An antibody Fv against a molybdopterin synthase sulfur carrier subunit

A lone aspartate, set where a strand gives way to a loop, was the only acidic residue in an otherwise largely nonpolar, proline-rich site. The target was the molybdopterin synthase sulfur carrier subunit from Planctomycetota, and the binder was an antibody Fv. All structures and outcomes here came from computational prediction rather than experiment.

Target sequence: MKTAVKLFALARQLAGQDEIQVDLPPGATVAQLRSAVSEQYPALAELASRSLFAVDANYATDQTPVPPSAVLACIPPVSGG

Starting Fv: VH: EVQLVESGGGLVQPGGSLRLSCAASGFSISDAAIHWVRQAPGKGLEWVGLIIPDYGTQIYDPKFQDRATISADNSKNTAYLQMNSLRAEDTAVYYCARNQIFRLAYWGQGTLVTVSS VL: DIQMTQSPSSLSASVGDRVTITCRASRDIYKYLNWYQQKPGKAPKVLIYYADNLEEGVPSRFSGSGSGTDYTLTISSLQPEDFATYYCLQYYTNLRTFGQGTKVEIK

Modelled complex:
Amino acid sequence: MKTAVKLFALARQLAGQDEIQVDLPPGATVAQLRSAVSEQYPALAELASRSLFAVDANYATDQTPVPPSAVLACIPPVSGG
Amino acid sequence: EVQLVESGGGLVQPGGSLRLSCAASGFSISDAAIHWVRQAPGKGLEWVGLIIPDYGTQIYDPKFQDRATISADNSKNTAYLQMNSLRAEDTAVYYCARNQIFRLAYWGQGTLVTVSS
Amino acid sequence: DIQMTQSPSSLSASVGDRVTITCRASRDIYKYLNWYQQKPGKAPKVLIYYADNLEEGVPSRFSGSGSGTDYTLTISSLQPEDFATYYCLQYYTNLRTFGQGTKVEIK
Repeated sequence: MKTAVKLFALARQLAGQDEIQVDLPPGATVAQLRSAVSEQYPALAELASRSLFAVDANYATDQTPVPPSAVLACIPPVSGG
Repeated sequence: EVQLVESGGGLVQPGGSLRLSCAASGFSISDAAIHWVRQAPGKGLEWVGLIIPDYGTQIYDPKFQDRATISADNSKNTAYLQMNSLRAEDTAVYYCARNQIFRLAYWGQGTLVTVSS
Repeated sequence: DIQMTQSPSSLSASVGDRVTITCRASRDIYKYLNWYQQKPGKAPKVLIYYADNLEEGVPSRFSGSGSGTDYTLTISSLQPEDFATYYCLQYYTNLRTFGQGTKVEIK
């Protein structure tokens, strides 16, 4: 299942595009989304490990399920740490 | 405290247009998902669409996409629903709602639009 | 396109009764279903999200269950404030679909 992920800040710069498409199984969690971004877009792998993901404009935990209807975003940390 | 207040309802003639406002307080609409839902008198709920202003994203139910526009003005912290070519079946209470993970958790009180000659 | 069918369309019950309301989807929606309560003249209020998670502030007499195509809202002991119309909502697809509603009335 192809799922769109909006990219911001450094993630957009590293990917060279505003949005990526990732393959996710039904019932995938944000943890699986993070892994899919890292595996399918290697240029984003290290950044994805440190980024927050949002589900319908709400920050989510790794345990949060991802509905196919969700508008997803990868939001890198703004203050390095 | 999160609040949403719809306004702009009233009597509209068939073929006319409506422009409804959803004024938000207690949060910024720029990084929120705002939905529009309507309910005809004595009928069930009907989803119209959503906007996420910071994402540049609008999604519509296809039955409305030809004549509905959802927009936002971040400086006024307000979302809008514009609908054209109104018919009697567009008579409804129109709600805006803020999405949280999976659910529409905060709703306005609604504004009534009546389409009648 | 996913059709949502609620059963029953209405019911009459007494305070203290156990009430069950069902939603059936035309295909698997993978628990992407919410339950909303609406009282006359008021906006809807979410009770249950993701099939079986209770929203903060909602009394524990409300519960949700189900998977696949069949989902149930249960009120274990009906209270006077629970007389309302209840809606399910699927959000598995971008075309969010409400059920037609179930009106719970005083017997």

Binder residues are marked HC (heavy chain) or LC (light chain) and numbered sequentially along each chain. The HC covered the target's aspartate, D56, and its neighbors, while LC tyrosines lined the target loop from P65 to S69. Each design was made from, and compared with, the best one so far, called the template.

The first design was HC S28T+N99K. HC S28, in CDR-H1, had no steady target contact, and HC N99, in CDR-H3, hydrogen-bonded through its backbone to target N58. The pair was predicted to bind better and became the template. The lysine kept the backbone bond and added packing and a salt bridge with target D56, while LC R96 gained a hydrogen bond to the backbone of target S69. The threonine made no steady contact, so the charge pair was the likelier cause, though this design did not separate the mutations.

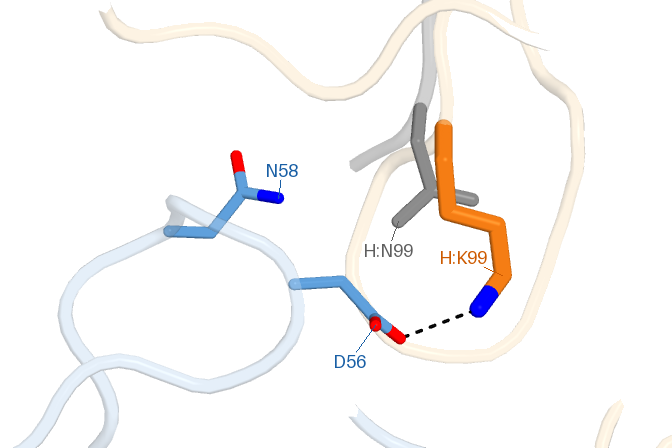
HC N99K beside target D56 and N58, with the old side chain in gray, the new one in orange and target residues in blue. Only one of the repeated predictions is pictured each time, with dashes for its possible hydrogen bonds; only those that persist from model to model count as bonds in the text.

HC I52M changed a CDR-H2 residue that packed against target D56, A57 and V71. Predicted affinity was far lower, and no reliable pose emerged. A compact, branched side chain probably fitted this surface better than a long, flexible one.

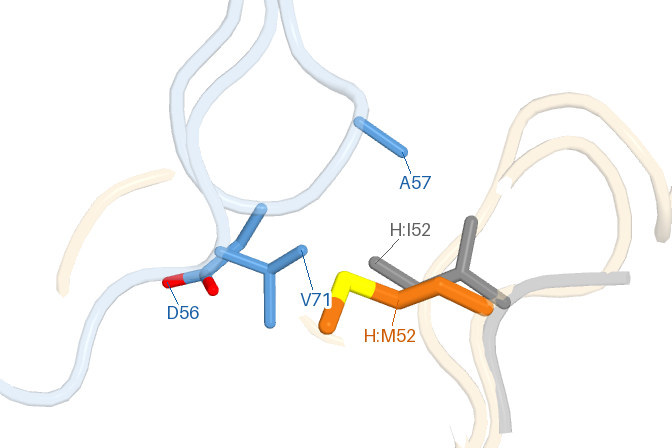
HC I52M overlaid on the template's pose, with target D56, A57 and V71.

In CDR-L1, LC Y30K replaced a tyrosine resting on target P26. This design was predicted to bind much worse, and its placement was uncertain. Aromatic rings stack well on proline, and lysine presumably could not supply that flat face.

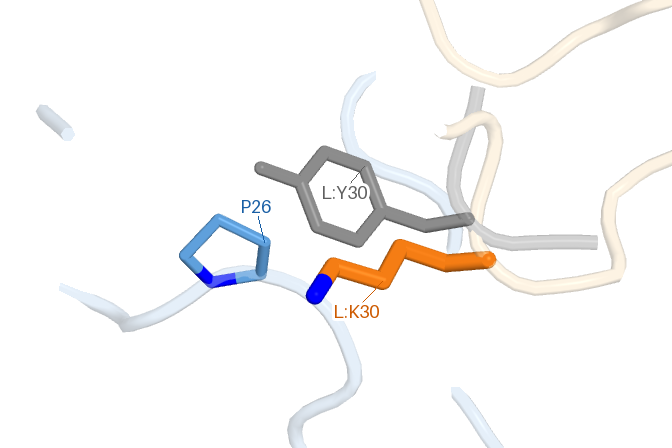
LC Y30K with target P26.

HC A33K put a lysine where a CDR-H1 alanine touched target D56. Predicted affinity fell sharply, with no dependable model of the complex. Although the charge complemented the aspartate, there was probably too little room for the side chain.

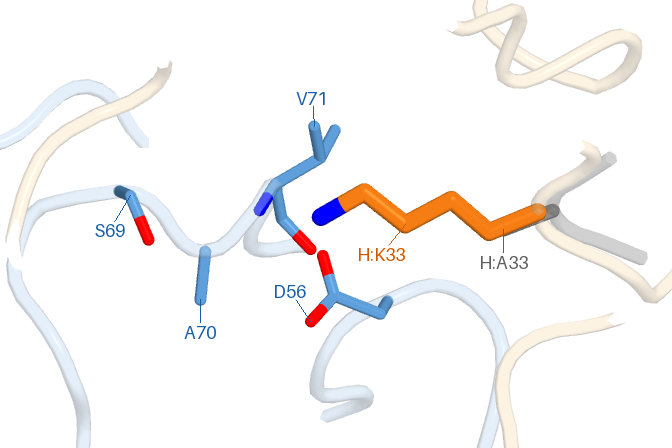
HC A33K overlaid on the template's pose, near target D56, S69 and V71.

HC K99L exchanged the salt-bridge partner of target D56 for a hydrocarbon. The design was predicted to bind far worse and could not be positioned with confidence. Leucine cannot pair with a carboxylate and may have shielded it from water without compensation.

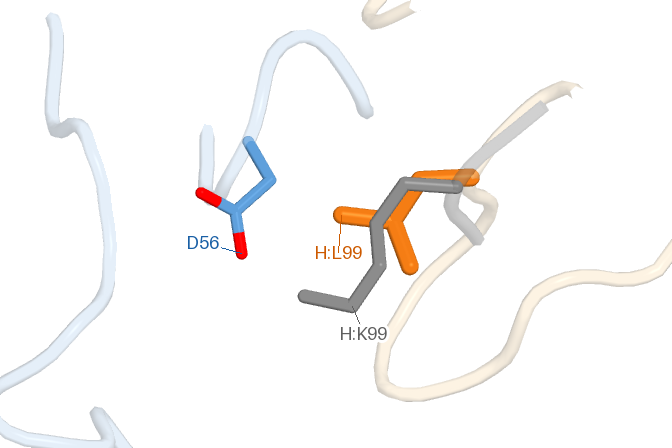
HC K99L with target D56.

Next came LC Y50D, at a CDR-L2 tyrosine that lay against target P65. Predicted affinity was much lower, and the binding geometry was left unresolved. A short, charged side chain was likely a poor cover for the nonpolar proline ring.

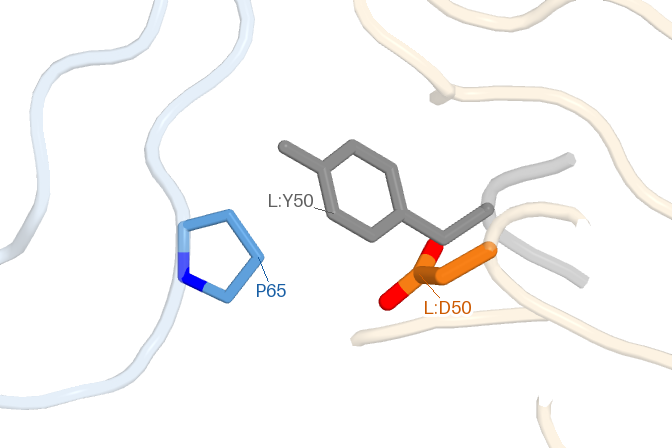
LC Y50D with target P65.

HC A32L+LC Y92F altered both chains. The CDR-H1 alanine only grazed target A57, whereas the CDR-L3 tyrosine packed on target P68 and shared a backbone-to-backbone hydrogen bond with target S69. The combination was predicted to bind far worse and gave no trustworthy pose. Either the added bulk of leucine or the missing hydroxyl could have been responsible.

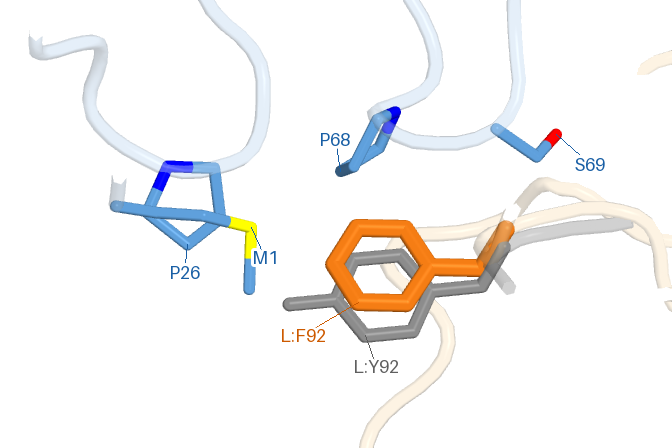
LC Y92F overlaid on the template's pose, near target P26, P68 and S69.

LC Y92D changed that same tyrosine, the partner of target P68 and S69, on its own. Predicted affinity dropped steeply, and the pose was again uncertain. Aspartate could in principle make the same backbone bond, which suggested that the tyrosine side chain itself mattered.

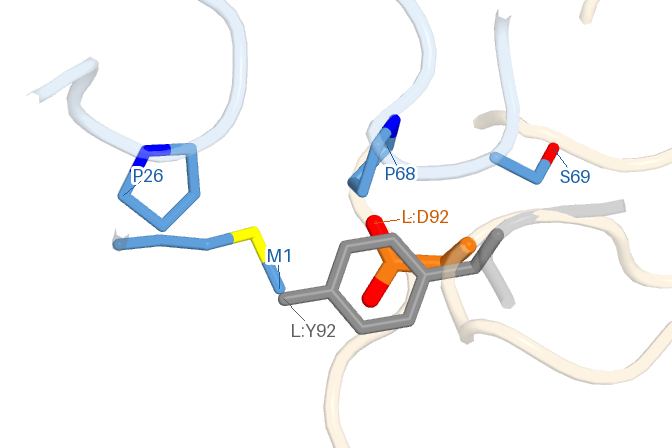
LC Y92D near target P26, P68 and S69.

HC A33F returned to the alanine against target D56, this time with an aromatic ring. The design was predicted to bind much worse, with no convincing placement. Since a charged and a nonpolar replacement fared alike, their shared bulk was the simplest explanation.

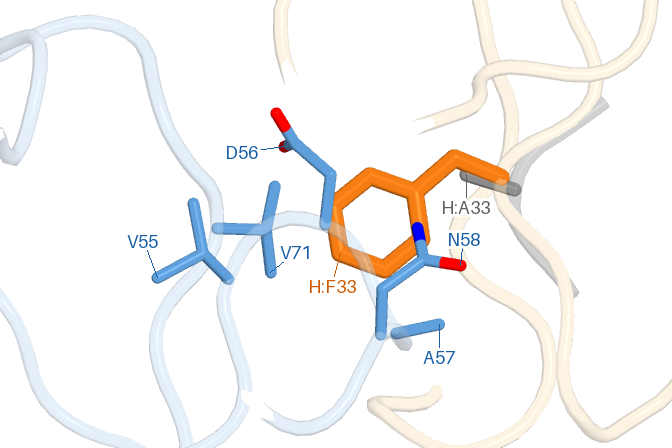
HC A33F overlaid on the template's pose, near target V55, D56, A57, N58 and V71.

HC K99S shortened the lysine paired with target D56 to a small polar residue. Predicted affinity was lower. Serine kept the backbone bond to target N58 but lost the contacts with D56, and LC R96 left target S69 to form its own salt bridge with the aspartate. Because HC T28 was still present, this result supported the lysine's contribution. Serine may have cost less than leucine because it left the carboxylate accessible.

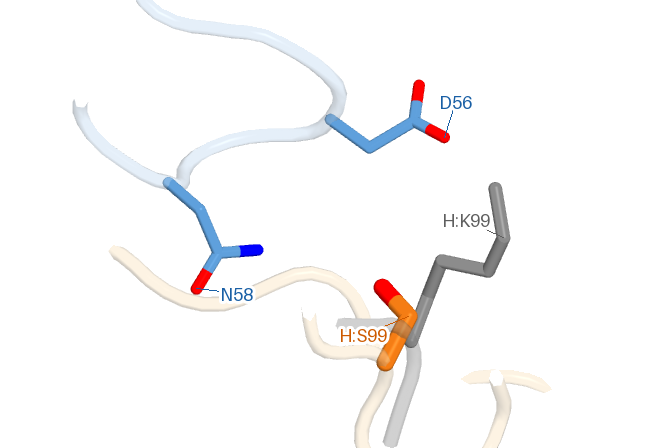
HC K99S with target D56 and N58.

LC Y32H+Y92A replaced both the CDR-L3 tyrosine on target P68 and a CDR-L1 tyrosine that lay along target P65 to P68, hydrogen-bonding to the backbone of V66. Predicted affinity was far lower, and no credible pose was found. Much of the cover over the proline loop had probably gone, but the loss could not be divided between the mutations.

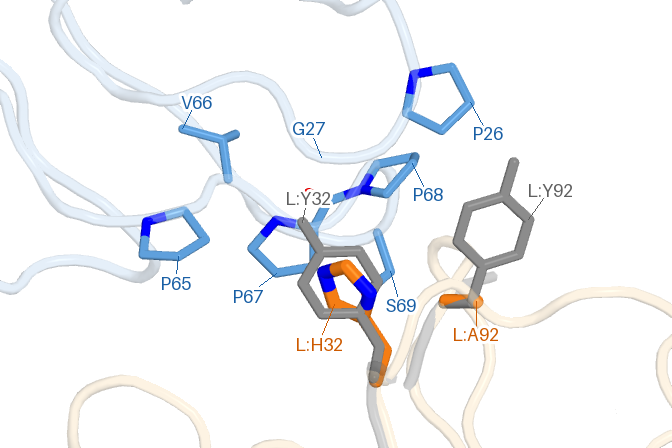
LC Y32H+Y92A overlaid on the template's pose, along target P65 to S69.

LC R96N changed the CDR-L3 arginine that hydrogen-bonded to the backbone of target S69. This design was predicted to bind far better and became the template. The asparagine had no steady target contact. LC N94 now packed on target S69, while HC I101 lost touch with target V55 and LC Y32 with target P68. These shifts did not readily explain so large a gain. Possibly the arginine, which could reach target D56, had crowded a region where HC K99 already supplied positive charge.

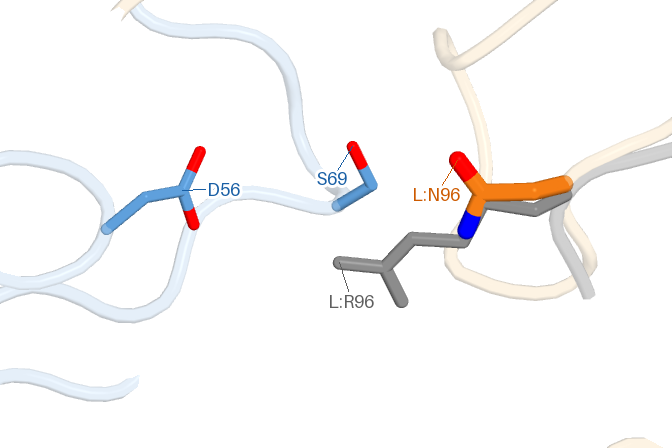
LC R96N with target D56 and S69.

HC D31M+LC T93N involved marginal contacts, the CDR-H1 aspartate brushing target A57 and the CDR-L3 threonine brushing target S69. Predicted affinity was much lower. The methionine remained peripheral, and the asparagine gained a backbone hydrogen bond to S69. The contacts did not account for the decline, and neither mutation was tested alone.

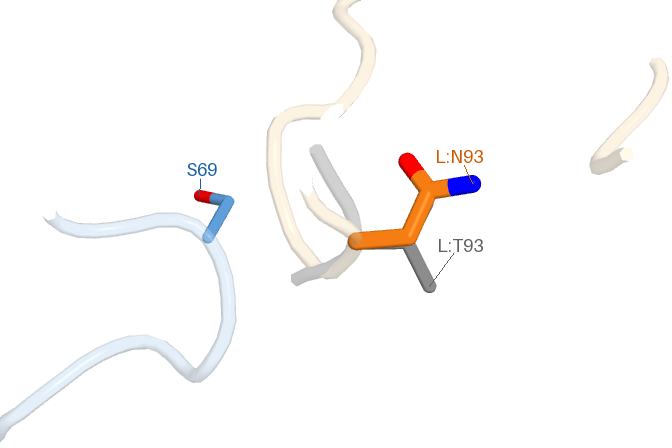
LC T93N with target S69.

In CDR-H3, HC Q100E+F102Y changed a glutamine that scarcely reached target N58 and a phenylalanine packed on target P65. The pair was predicted to bind worse. Both new residues kept the old contacts, so the cause was unclear. The added negative charge or the hydroxyl near a nonpolar surface might have carried a cost.

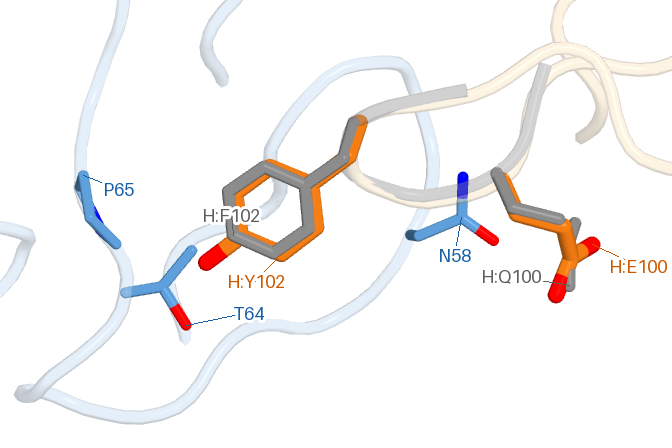
HC Q100E+F102Y with target N58, T64 and P65.

HC D31A+I101L combined the aspartate at the fringe of target A57 with a CDR-H3 isoleucine packed on target N58, A60 and T64. Predicted affinity was essentially unchanged, and the template was retained. Leucine kept N58 and traded A60 and T64 for target V55, alanine stayed marginal, and LC N94 lost its packing on target S69. One aliphatic side chain seemed able to stand in for the other, unless the mutations had offsetting effects.

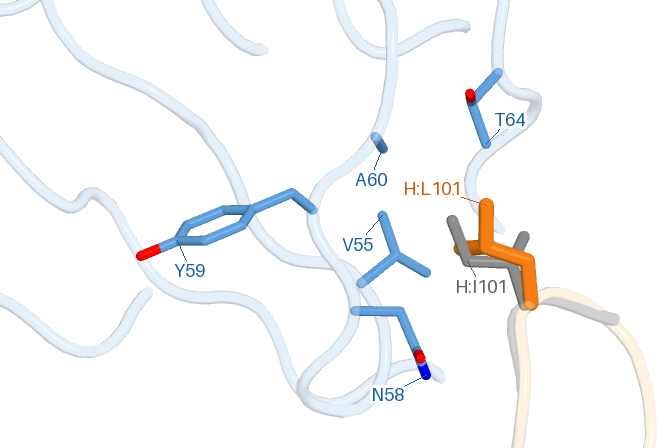
HC I101L among target V55, N58, A60 and T64.

HC D31I+LC Y32M paired that fringe position with the tyrosine that packed on target P65 and P67 and bonded to the backbone of V66. The design was predicted to bind far worse. Methionine retained only P67, isoleucine hardly touched target A57, and LC T93 gained a backbone bond to target S69. Losing the tyrosine's ring and hydroxyl was a plausible cause, but both designs with a large hydrophobic residue at HC 31 had fared poorly, so isoleucine may have contributed.

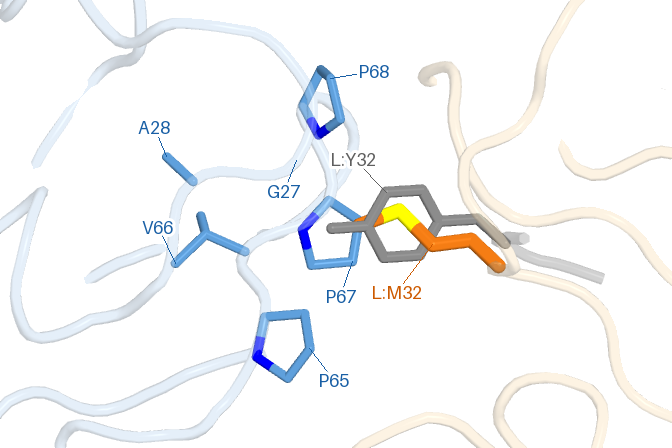
LC Y32M beside target P65, V66, P67 and P68.

LC Y91D changed a CDR-L3 tyrosine whose backbone hydrogen-bonded to target S69. Predicted affinity was lower. The bond survived, LC N94 lost its packing on S69, and HC I101, HC F102 and LC Y32 gained contact with target V55, P67 and P68, respectively. The contacts gave no clear reason, though a charge near the proline loop may have been unfavorable.

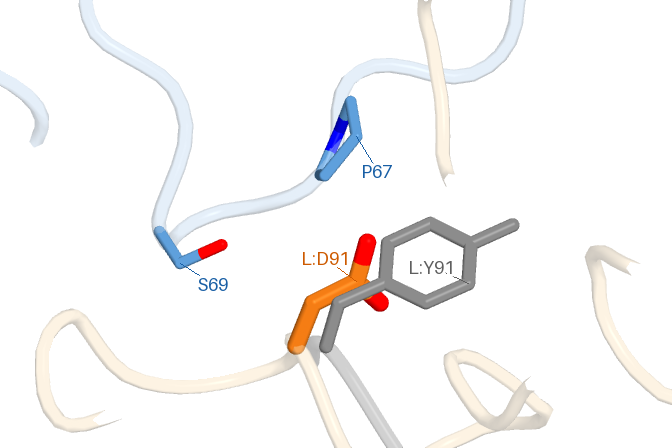
LC Y91D with target P67 and S69.

The best design overall carried HC S28T+N99K and LC R96N. It had a confidently modelled interface and was predicted to bind far better than the starting Fv.

Final Fv: VH: EVQLVESGGGLVQPGGSLRLSCAASGFTISDAAIHWVRQAPGKGLEWVGLIIPDYGTQIYDPKFQDRATISADNSKNTAYLQMNSLRAEDTAVYYCARKQIFRLAYWGQGTLVTVSS VL: DIQMTQSPSSLSASVGDRVTITCRASRDIYKYLNWYQQKPGKAPKVLIYYADNLEEGVPSRFSGSGSGTDYTLTISSLQPEDFATYYCLQYYTNLNTFGQGTKVEIK

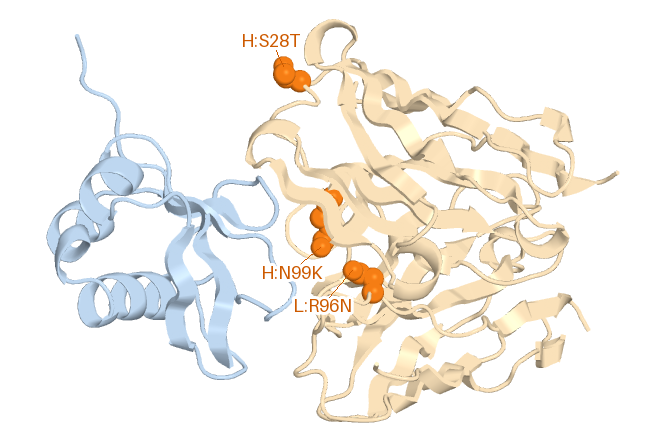
The final complex, with the target in pale blue, the binder in pale orange and side chains that differ from the start as orange spheres.

Around target D56, the predictions favored lysine at HC 99 for the salt bridge, a small alanine at HC 33 and branched isoleucine at HC 52. At LC 96 they preferred the shorter, neutral asparagine to arginine. Along the target's prolines they favored aromatic side chains: LC Y30 on P26, LC Y50 and HC F102 on P65, LC Y32 on P65 and P67 with its bond to V66, and LC Y92 on P68. Backbone bonds from LC 91 and 92 held target S69, and either isoleucine or leucine appeared acceptable at HC 101. HC Y55 and T57 covered target V71, with the tyrosine also reaching target K6, F8 and A73, but neither was varied. The predictions argued against bulk at HC 33, leucine or serine at HC 99, methionine at HC 52, and charged replacements for the LC tyrosines facing this site.